Target, Cas6 from Cyanobacterium aponinum, an endoribonuclease that processes CRISPR RNA: MPHSLVINFTPISDIPVGYTSGKHLHALFFTLVNSVNPELAQYFHQSEANKSFTVSSLQVISNYKNRDNFLNYKQQNNIKKGSNCWWRITLLDDTLFSKLTKLWLNLRPQKPYHLGSGELMITSVLASPDSHSWANAISYQELYNQASETERNITLKIYTPTAFRQGKYDVSLPTAELVFNSLLRKWEKYSNISFSNANFDCLFPAYFDINTEIIIEPKTKFIGCIGTINYKILGEVEITIIKQINTLADYSFFSGLGRKTTMGFGIIKRLKSSP
Starting binder, a 75-residue minibinder: MKVEAIFEDLEQFSKDSKSGALILNGDIYFLLYQFKDGKVTARIIFEEYRIREEGKTMAEARQKILERIIEIKNQ

Predicted structure:
Amino acid sequence: MPHSLVINFTPISDIPVGYTSGKHLHALFFTLVNSVNPELAQYFHQSEANKSFTVSSLQVISNYKNRDNFLNYKQQNNIKKGSNCWWRITLLDDTLFSKLTKLWLNLRPQKPYHLGSGELMITSVLASPDSHSWANAISYQELYNQASETERNITLKIYTPTAFRQGKYDVSLPTAELVFNSLLRKWEKYSNISFSNANFDCLFPAYFDINTEIIIEPKTKFIGCIGTINYKILGEVEITIIKQINTLADYSFFSGLGRKTTMGFGIIKRLKSSP
Amino acid sequence: MKVEAIFEDLEQFSKDSKSGALILNGDIYFLLYQFKDGKVTARIIFEEYRIREEGKTMAEARQKILERIIEIKNQ
Repeated sequence: MPHSLVINFTPISDIPVGYTSGKHLHALFFTLVNSVNPELAQYFHQSEANKSFTVSSLQVISNYKNRDNFLNYKQQNNIKKGSNCWWRITLLDDTLFSKLTKLWLNLRPQKPYHLGSGELMITSVLASPDSHSWANAISYQELYNQASETERNITLKIYTPTAFRQGKYDVSLPTAELVFNSLLRKWEKYSNISFSNANFDCLFPAYFDINTEIIIEPKTKFIGCIGTINYKILGEVEITIIKQINTLADYSFFSGLGRKTTMGFGIIKRLKSSP
Repeated sequence: MKVEAIFEDLEQFSKDSKSGALILNGDIYFLLYQFKDGKVTARIIFEEYRIREEGKTMAEARQKILERIIEIKNQ
């Protein structure tokens, strides 16, 4: 069962903006897991792709009525002590479900976690979509069962910079082929539901409002796409192919998209088929 | 709708303080209990609300917290 969890924090010291980004939250994920299950932390470290989880950067709530409308890779300002912060993680590996479910109760709410020089107190772990729109849990089978057999419009909002490895190079243009093959690879790895006849030639980008965003890292830079893109399923297409494409689009909420999803990149949400 | 709530006791970190959790429809909210002068104060952060309730026992204090959360959810 893939999980998307929202962890709420209260900073007990100011958090410098430089520590709010995805590499620091990647490290925080391992700190949290290691504090309660060192063997599980090694598993996430040693997995072949080490992509069985995803993380966001640290988020700050300025308005509870609009809290769900924004998810950013980087904050613009230092985070003040006492702010309401949240952090989204996903867990894709169904084989560790019982261990992962119990992990959160073993967290130490009375001890601060560290994010660089900043200190954070955990206040809640949200799993219900009724509590936060970035929180959800659903089985792989139910993702497939509920997926539309008729919806031909796929609209994705790309919240954090997204790029794809092609050979030894990165591509920031989200072609249907790059996007849906990225989703298919994670689906095939974790779902135990094979889409061996998957075909994406019927997907055509129809509308897009996307830009390149550049993130500077110490050794390299990351160039990725951010914004909104629509793909249409066109032509005579088998119902099973339509359902598989809709399944992969729905799955993207959990899996993320493209490279470095464990570092805060590739966070996307499917928008409902509305204007 | 039916509200599913489970309380768990967590670490005692001093003679005057203990951690707890409220599991509410699959969500986990951490509680802080403080013991002073024969009273128990329970604290939780739920959404934007910082809720504080008192009772003679942990059970009384945390039940008041649950009642406040149910009121908030019914707004």

The structures and the changes in binding described here are a computational model's predictions, not laboratory observations. The binder was modelled against a mostly nonpolar patch of Cas6. On the target, the site combined the strand from Ile122 to Leu126, the helix residues Trp104 and Leu105, and the loop from Leu107 to Gln110. Polar loops lay around it, including Tyr64, Arg67, Gly82 to Asn84, and Ala127 to Ser131.

The binder's third strand, Asp27 to Phe30, ran along the target strand. Ile28 and Phe30 formed backbone hydrogen bonds with target Val125 and Thr123. The side chain of Ile28 met Leu105, Tyr29 met Ser124 and Leu126, and Phe30 covered Pro109, Ile122, Thr123 and Ser124. Asp27 hydrogen-bonded to Ser131 and to the backbone of Ala127 and Ser128. Nearer the edges, Phe13 touched Gln110, Ile23 touched Leu105, Ile45 touched Thr123, Glu47 and Glu48 met Tyr64, and Arg50 bonded to the backbone of Gly82.

The first variant combined Tyr29Glu in the third strand with Glu47Val in a loop. Predicted affinity fell sharply, and the starting design remained the running best. Tyr29 had rested on target Ser124 and Leu126, while the backbone of Glu47 had bonded to Tyr64. The model could not place this variant reliably, so its new contacts cannot be read. One plausible reason is that a charged Glu29 suited nonpolar Leu126 poorly.

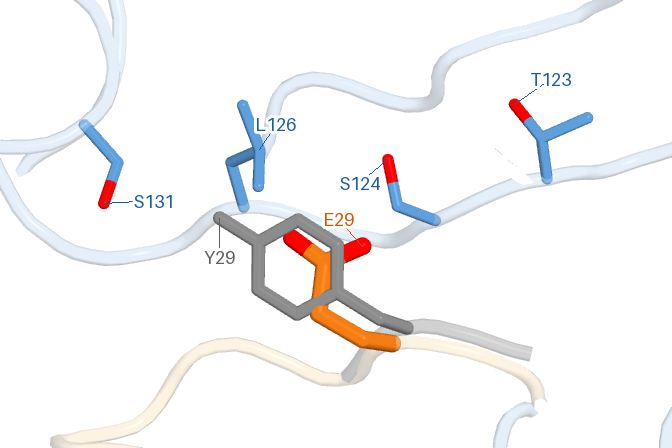
Tyr29Glu is shown in close-up, with the old binder side chain in gray, the new one in orange, and target residues Thr123, Ser124, Leu126 and Ser131 in blue. These views use one predicted model apiece and draw its polar contacts as dashes; a bond that most other predictions lack is treated as absent in the text.

The next variant paired Glu11Phe, in the first strand, with Leu31Phe, in the third. It was predicted to be deleterious, and the running best did not change. Glu11 had made only slight contact with target Arg108; Phe11 lay against both Asn106 and Arg108. Residue 31 had no steady target contact before or after. The added contact did not bring a gain, perhaps because a negative charge beside positive Arg108 had been lost.

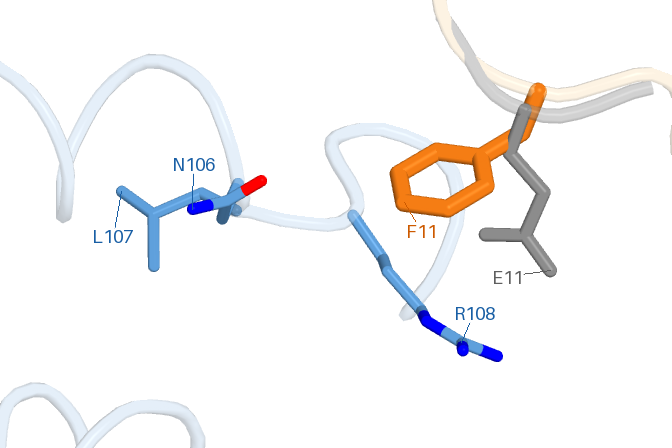
Glu11Phe is shown near target residues Asn106, Leu107 and Arg108.

Ile28Leu was then tried with Leu31Phe, both in the third strand. The calculation rated the pair as neutral, and the running best was kept. Leu28 still touched target Leu105, added Trp104 and Val125, and retained the backbone bond to Val125. Phe31 again had no steady target contact. Leucine and isoleucine are similar in size and both nonpolar, which may be why so little changed.

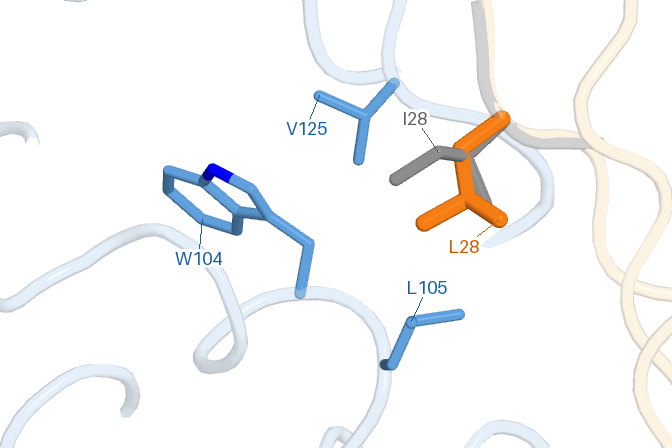
Ile28Leu is shown beside target residues Trp104, Leu105 and Val125.

Another variant changed two neighbors, Asp27His and Ile28Ser. It was strongly disfavored by the calculation and was not carried forward. Asp27 had supplied the hydrogen bonds to Ser131 and to the backbone of Ala127 and Ser128, while Ile28 had covered Leu105. With no reliable placement of the variant, the fate of those contacts is unknown. Small, polar Ser28 probably offered Leu105 less nonpolar surface, but the two changes cannot be separated.

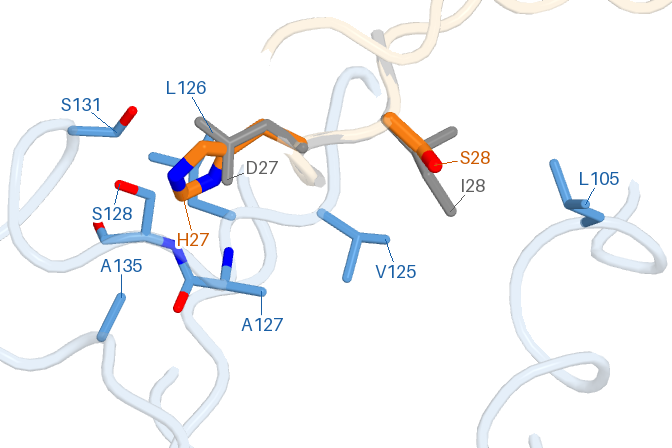
Asp27His and Ile28Ser are laid onto the earlier design's pose, with target residues Leu105, Val125, Leu126, Ala127, Ser128, Ser131 and Ala135 drawn.

Phe13Tyr, in a loop, and Phe30Tyr, in the third strand, came together. Predicted affinity rose, and this variant became the running best. Tyr13 kept its contact with target Gln110 and gained a hydrogen bond to that residue's backbone. Tyr30 kept the contacts of Phe30, reached Val125, and bonded to the backbone of Trp104. Tyrosine keeps an aromatic ring while adding a polar hydroxyl, which may explain the gain, though the share of each change is unknown.

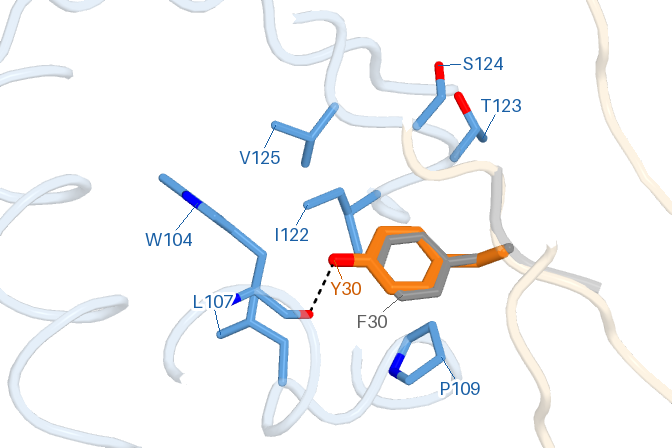
Phe30Tyr is shown among target residues Trp104, Leu107, Pro109, Ile122, Thr123, Ser124 and Val125.

The same two positions changed again in Tyr13Glu with Tyr30Leu. Predicted affinity was lower, so the tyrosines stayed. Glu13 left Gln110 for Arg108. Leu30 still covered Pro109, Ile122 and Thr123 and newly touched Leu107, but it lost Ser124, Val125 and the bond to the backbone of Trp104. Leucine cannot form a side-chain hydrogen bond, a likely part of the loss.

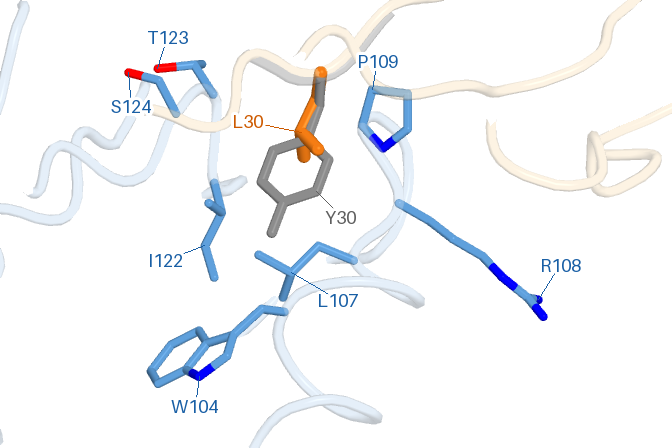
Tyr30Leu is shown with target residues Trp104, Leu107, Arg108, Pro109, Ile122, Thr123 and Ser124.

Ile28Lys was joined by Glu47Asp. The result was a large predicted loss, and the running best stood. In that design Ile28 had touched both Trp104 and Leu105; Lys28 kept only Leu105, along with the backbone bond to Val125. Asp47 kept its backbone bond to Tyr64 but lost the side-chain contact there. A charged lysine was probably a poor match for this nonpolar spot.

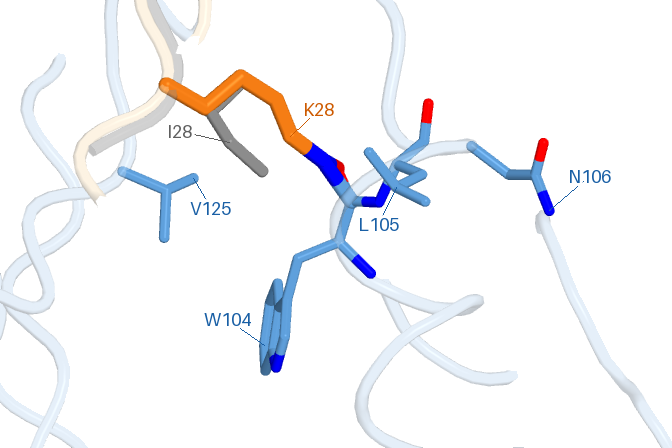
Ile28Lys is shown near target residues Trp104, Leu105, Asn106 and Val125.

Ile28Ala and Ile45Leu followed, the latter in the fourth strand. Predicted to be deleterious, the pair was set aside. Ala28 held the backbone bond to Val125, but its side chain no longer covered Trp104 or Leu105. Leu45 still touched Thr123. The small alanine side chain probably left too little nonpolar surface at position 28.

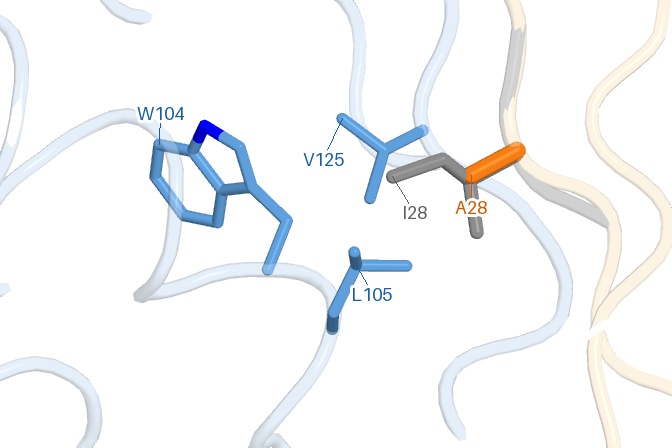
Ile28Ala is shown facing target residues Trp104, Leu105 and Val125.

Two fourth-strand neighbors changed in Ile44Thr and Ile45Val. The calculation favored this variant, which became the new running best. Residue 44 had no steady target contact before or after, and Val45 still met Thr123. Elsewhere, unchanged Glu47 gained a salt bridge with target Arg67. That attraction between opposite charges may have helped, but the contacts do not show how the two changes produced it.

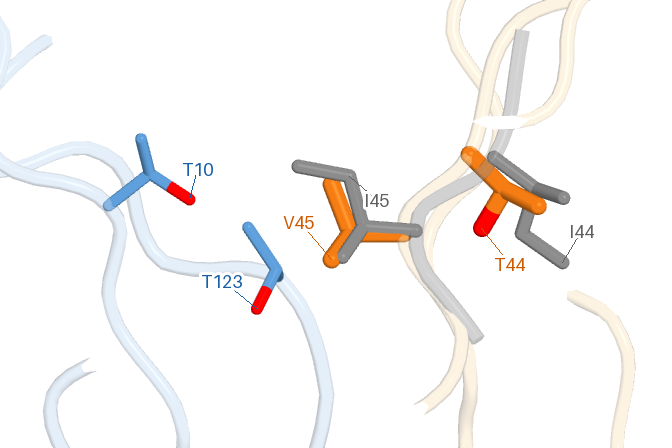
Ile45Val and Ile44Thr are shown with target residues Thr10 and Thr123.

Gly26Met and Glu47Val, both in loops, were combined next. Predicted affinity dropped steeply, and the variant was not kept. Gly26 had only brushed target Ala127, whereas Glu47 had met Tyr64 and paired with Arg67. No reliable placement emerged, so the new contacts are unknown. Uncharged Val47 could not have kept the salt bridge, which may account for part of the loss.

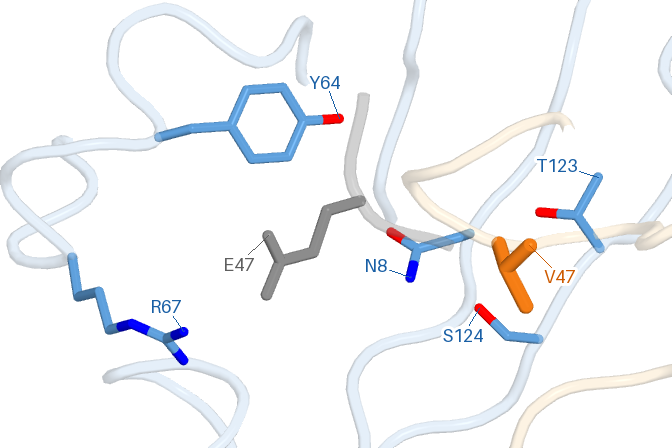
Glu47Val is laid onto the earlier design's pose, with target residues Asn8, Tyr64, Arg67, Thr123 and Ser124 drawn.

Ile23Tyr, in the second strand, was tested with Tyr30Phe. The calculation disfavored the pair, leaving the running best in place. Tyr23 still touched Leu105, but Ile28 no longer did. Phe30 kept most of its contacts yet lost the bond to the backbone of Trp104, and the salt bridge from Glu47 to Arg67 also disappeared. Losing the hydroxyl at position 30 probably contributed.

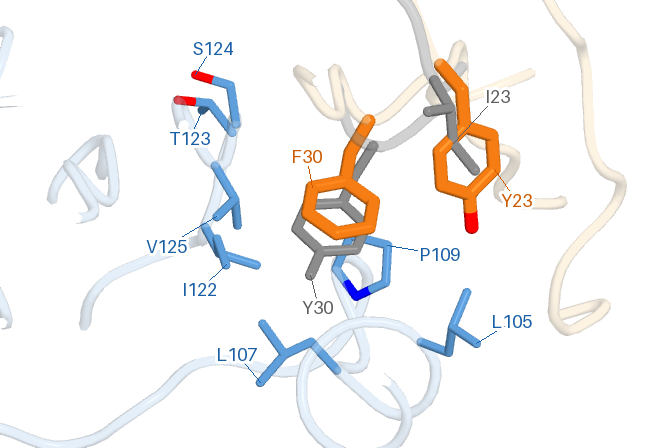
Tyr30Phe and Ile23Tyr are shown with target residues Leu105, Leu107, Pro109, Ile122, Thr123, Ser124 and Val125.

Tyr13Arg was paired with Arg50Ser, in the fifth strand. This brought a large predicted loss, and neither change was retained. Arg13 still lay against Gln110. Arg50 had bonded to Asn84 and to the backbone of Gly82, while Ser50 had no steady target contact. Serine is much shorter than arginine, which probably explains the lost reach.

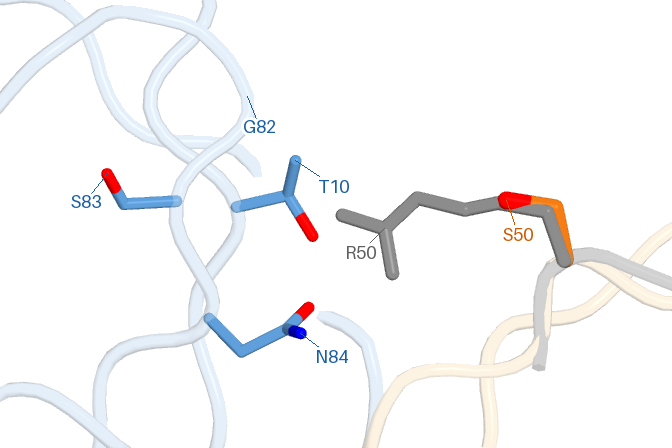
Arg50Ser is shown near target residues Thr10, Gly82, Ser83 and Asn84.

Leu10Glu, in the first strand, came with Glu47Gly. Predicted affinity was far lower, so the running best held. Leu10 had touched Pro109, but Glu10 had no steady target contact. Gly47 lost everything Glu47 had made with Tyr64 and Arg67, and barely met Asn84. Glycine has no side chain to replace the charge of glutamate, a probable part of the cost.

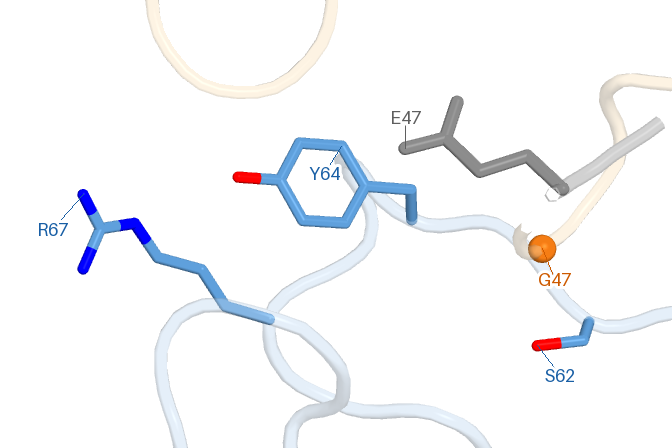
Glu47Gly is shown beside target residues Ser62, Tyr64 and Arg67.

Ile28Asp and Tyr29Asn altered adjacent third-strand residues. The pair was predicted to be strongly deleterious, and the running best was unchanged. Ile28 had covered Trp104 and Leu105, and Tyr29 had covered Ser124 and Leu126. The variant had no reliable placement, so its contacts cannot be compared. Putting a charge at position 28 and a smaller polar group at 29 probably suited those nonpolar neighbors badly.

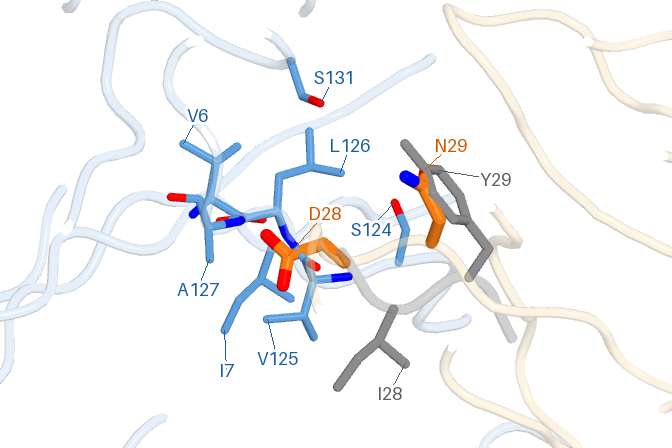
Ile28Asp and Tyr29Asn are laid onto the earlier design's pose, with target residues Val6, Ile7, Ser124, Val125, Leu126, Ala127 and Ser131 drawn.

The overall best was therefore the variant that added Ile44Thr and Ile45Val to Phe13Tyr and Phe30Tyr; it was predicted to bind better than the start.

Final binder: MKVEAIFEDLEQYSKDSKSGALILNGDIYYLLYQFKDGKVTARTVFEEYRIREEGKTMAEARQKILERIIEIKNQ

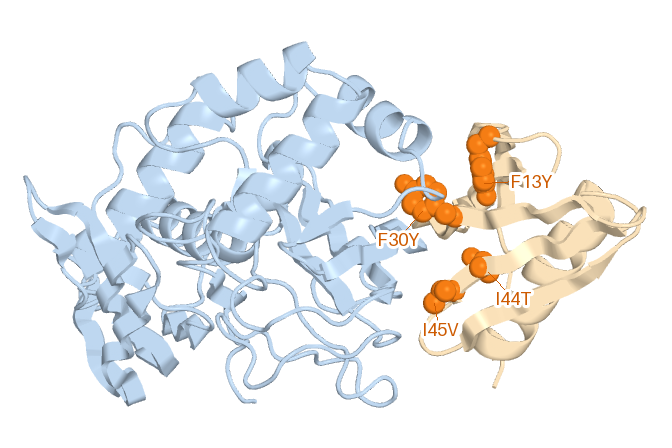
The whole final complex is shown with the target in pale blue, the binder in pale orange, and the side chains that differ from the start as orange spheres.

For this Cas6 site, the predictions favor a third strand that pairs with the target strand and presents well-matched side chains. Position 28 needs a medium-sized nonpolar residue against Trp104 and Leu105: isoleucine served, leucine looked equivalent, and every variant with alanine, serine, lysine or aspartate there lost. Position 30 favors tyrosine, which combines broad contact with a bond to the backbone of Trp104. Tyr29 and Asp27 are best kept, since the variants that replaced them fell sharply.

Around the edge, the predictions favor tyrosine at 13 near Gln110, valine at 45 against Thr123, glutamate at 47 near Tyr64 and Arg67, and arginine at 50 near Gly82 and Asn84. Leu10, against Pro109, also seems worth keeping. The things to avoid are charged or undersized residues at position 28 and the loss of glutamate at 47. Because every variant carried two changes, these lessons describe patterns across pairs, not proven effects of single residues.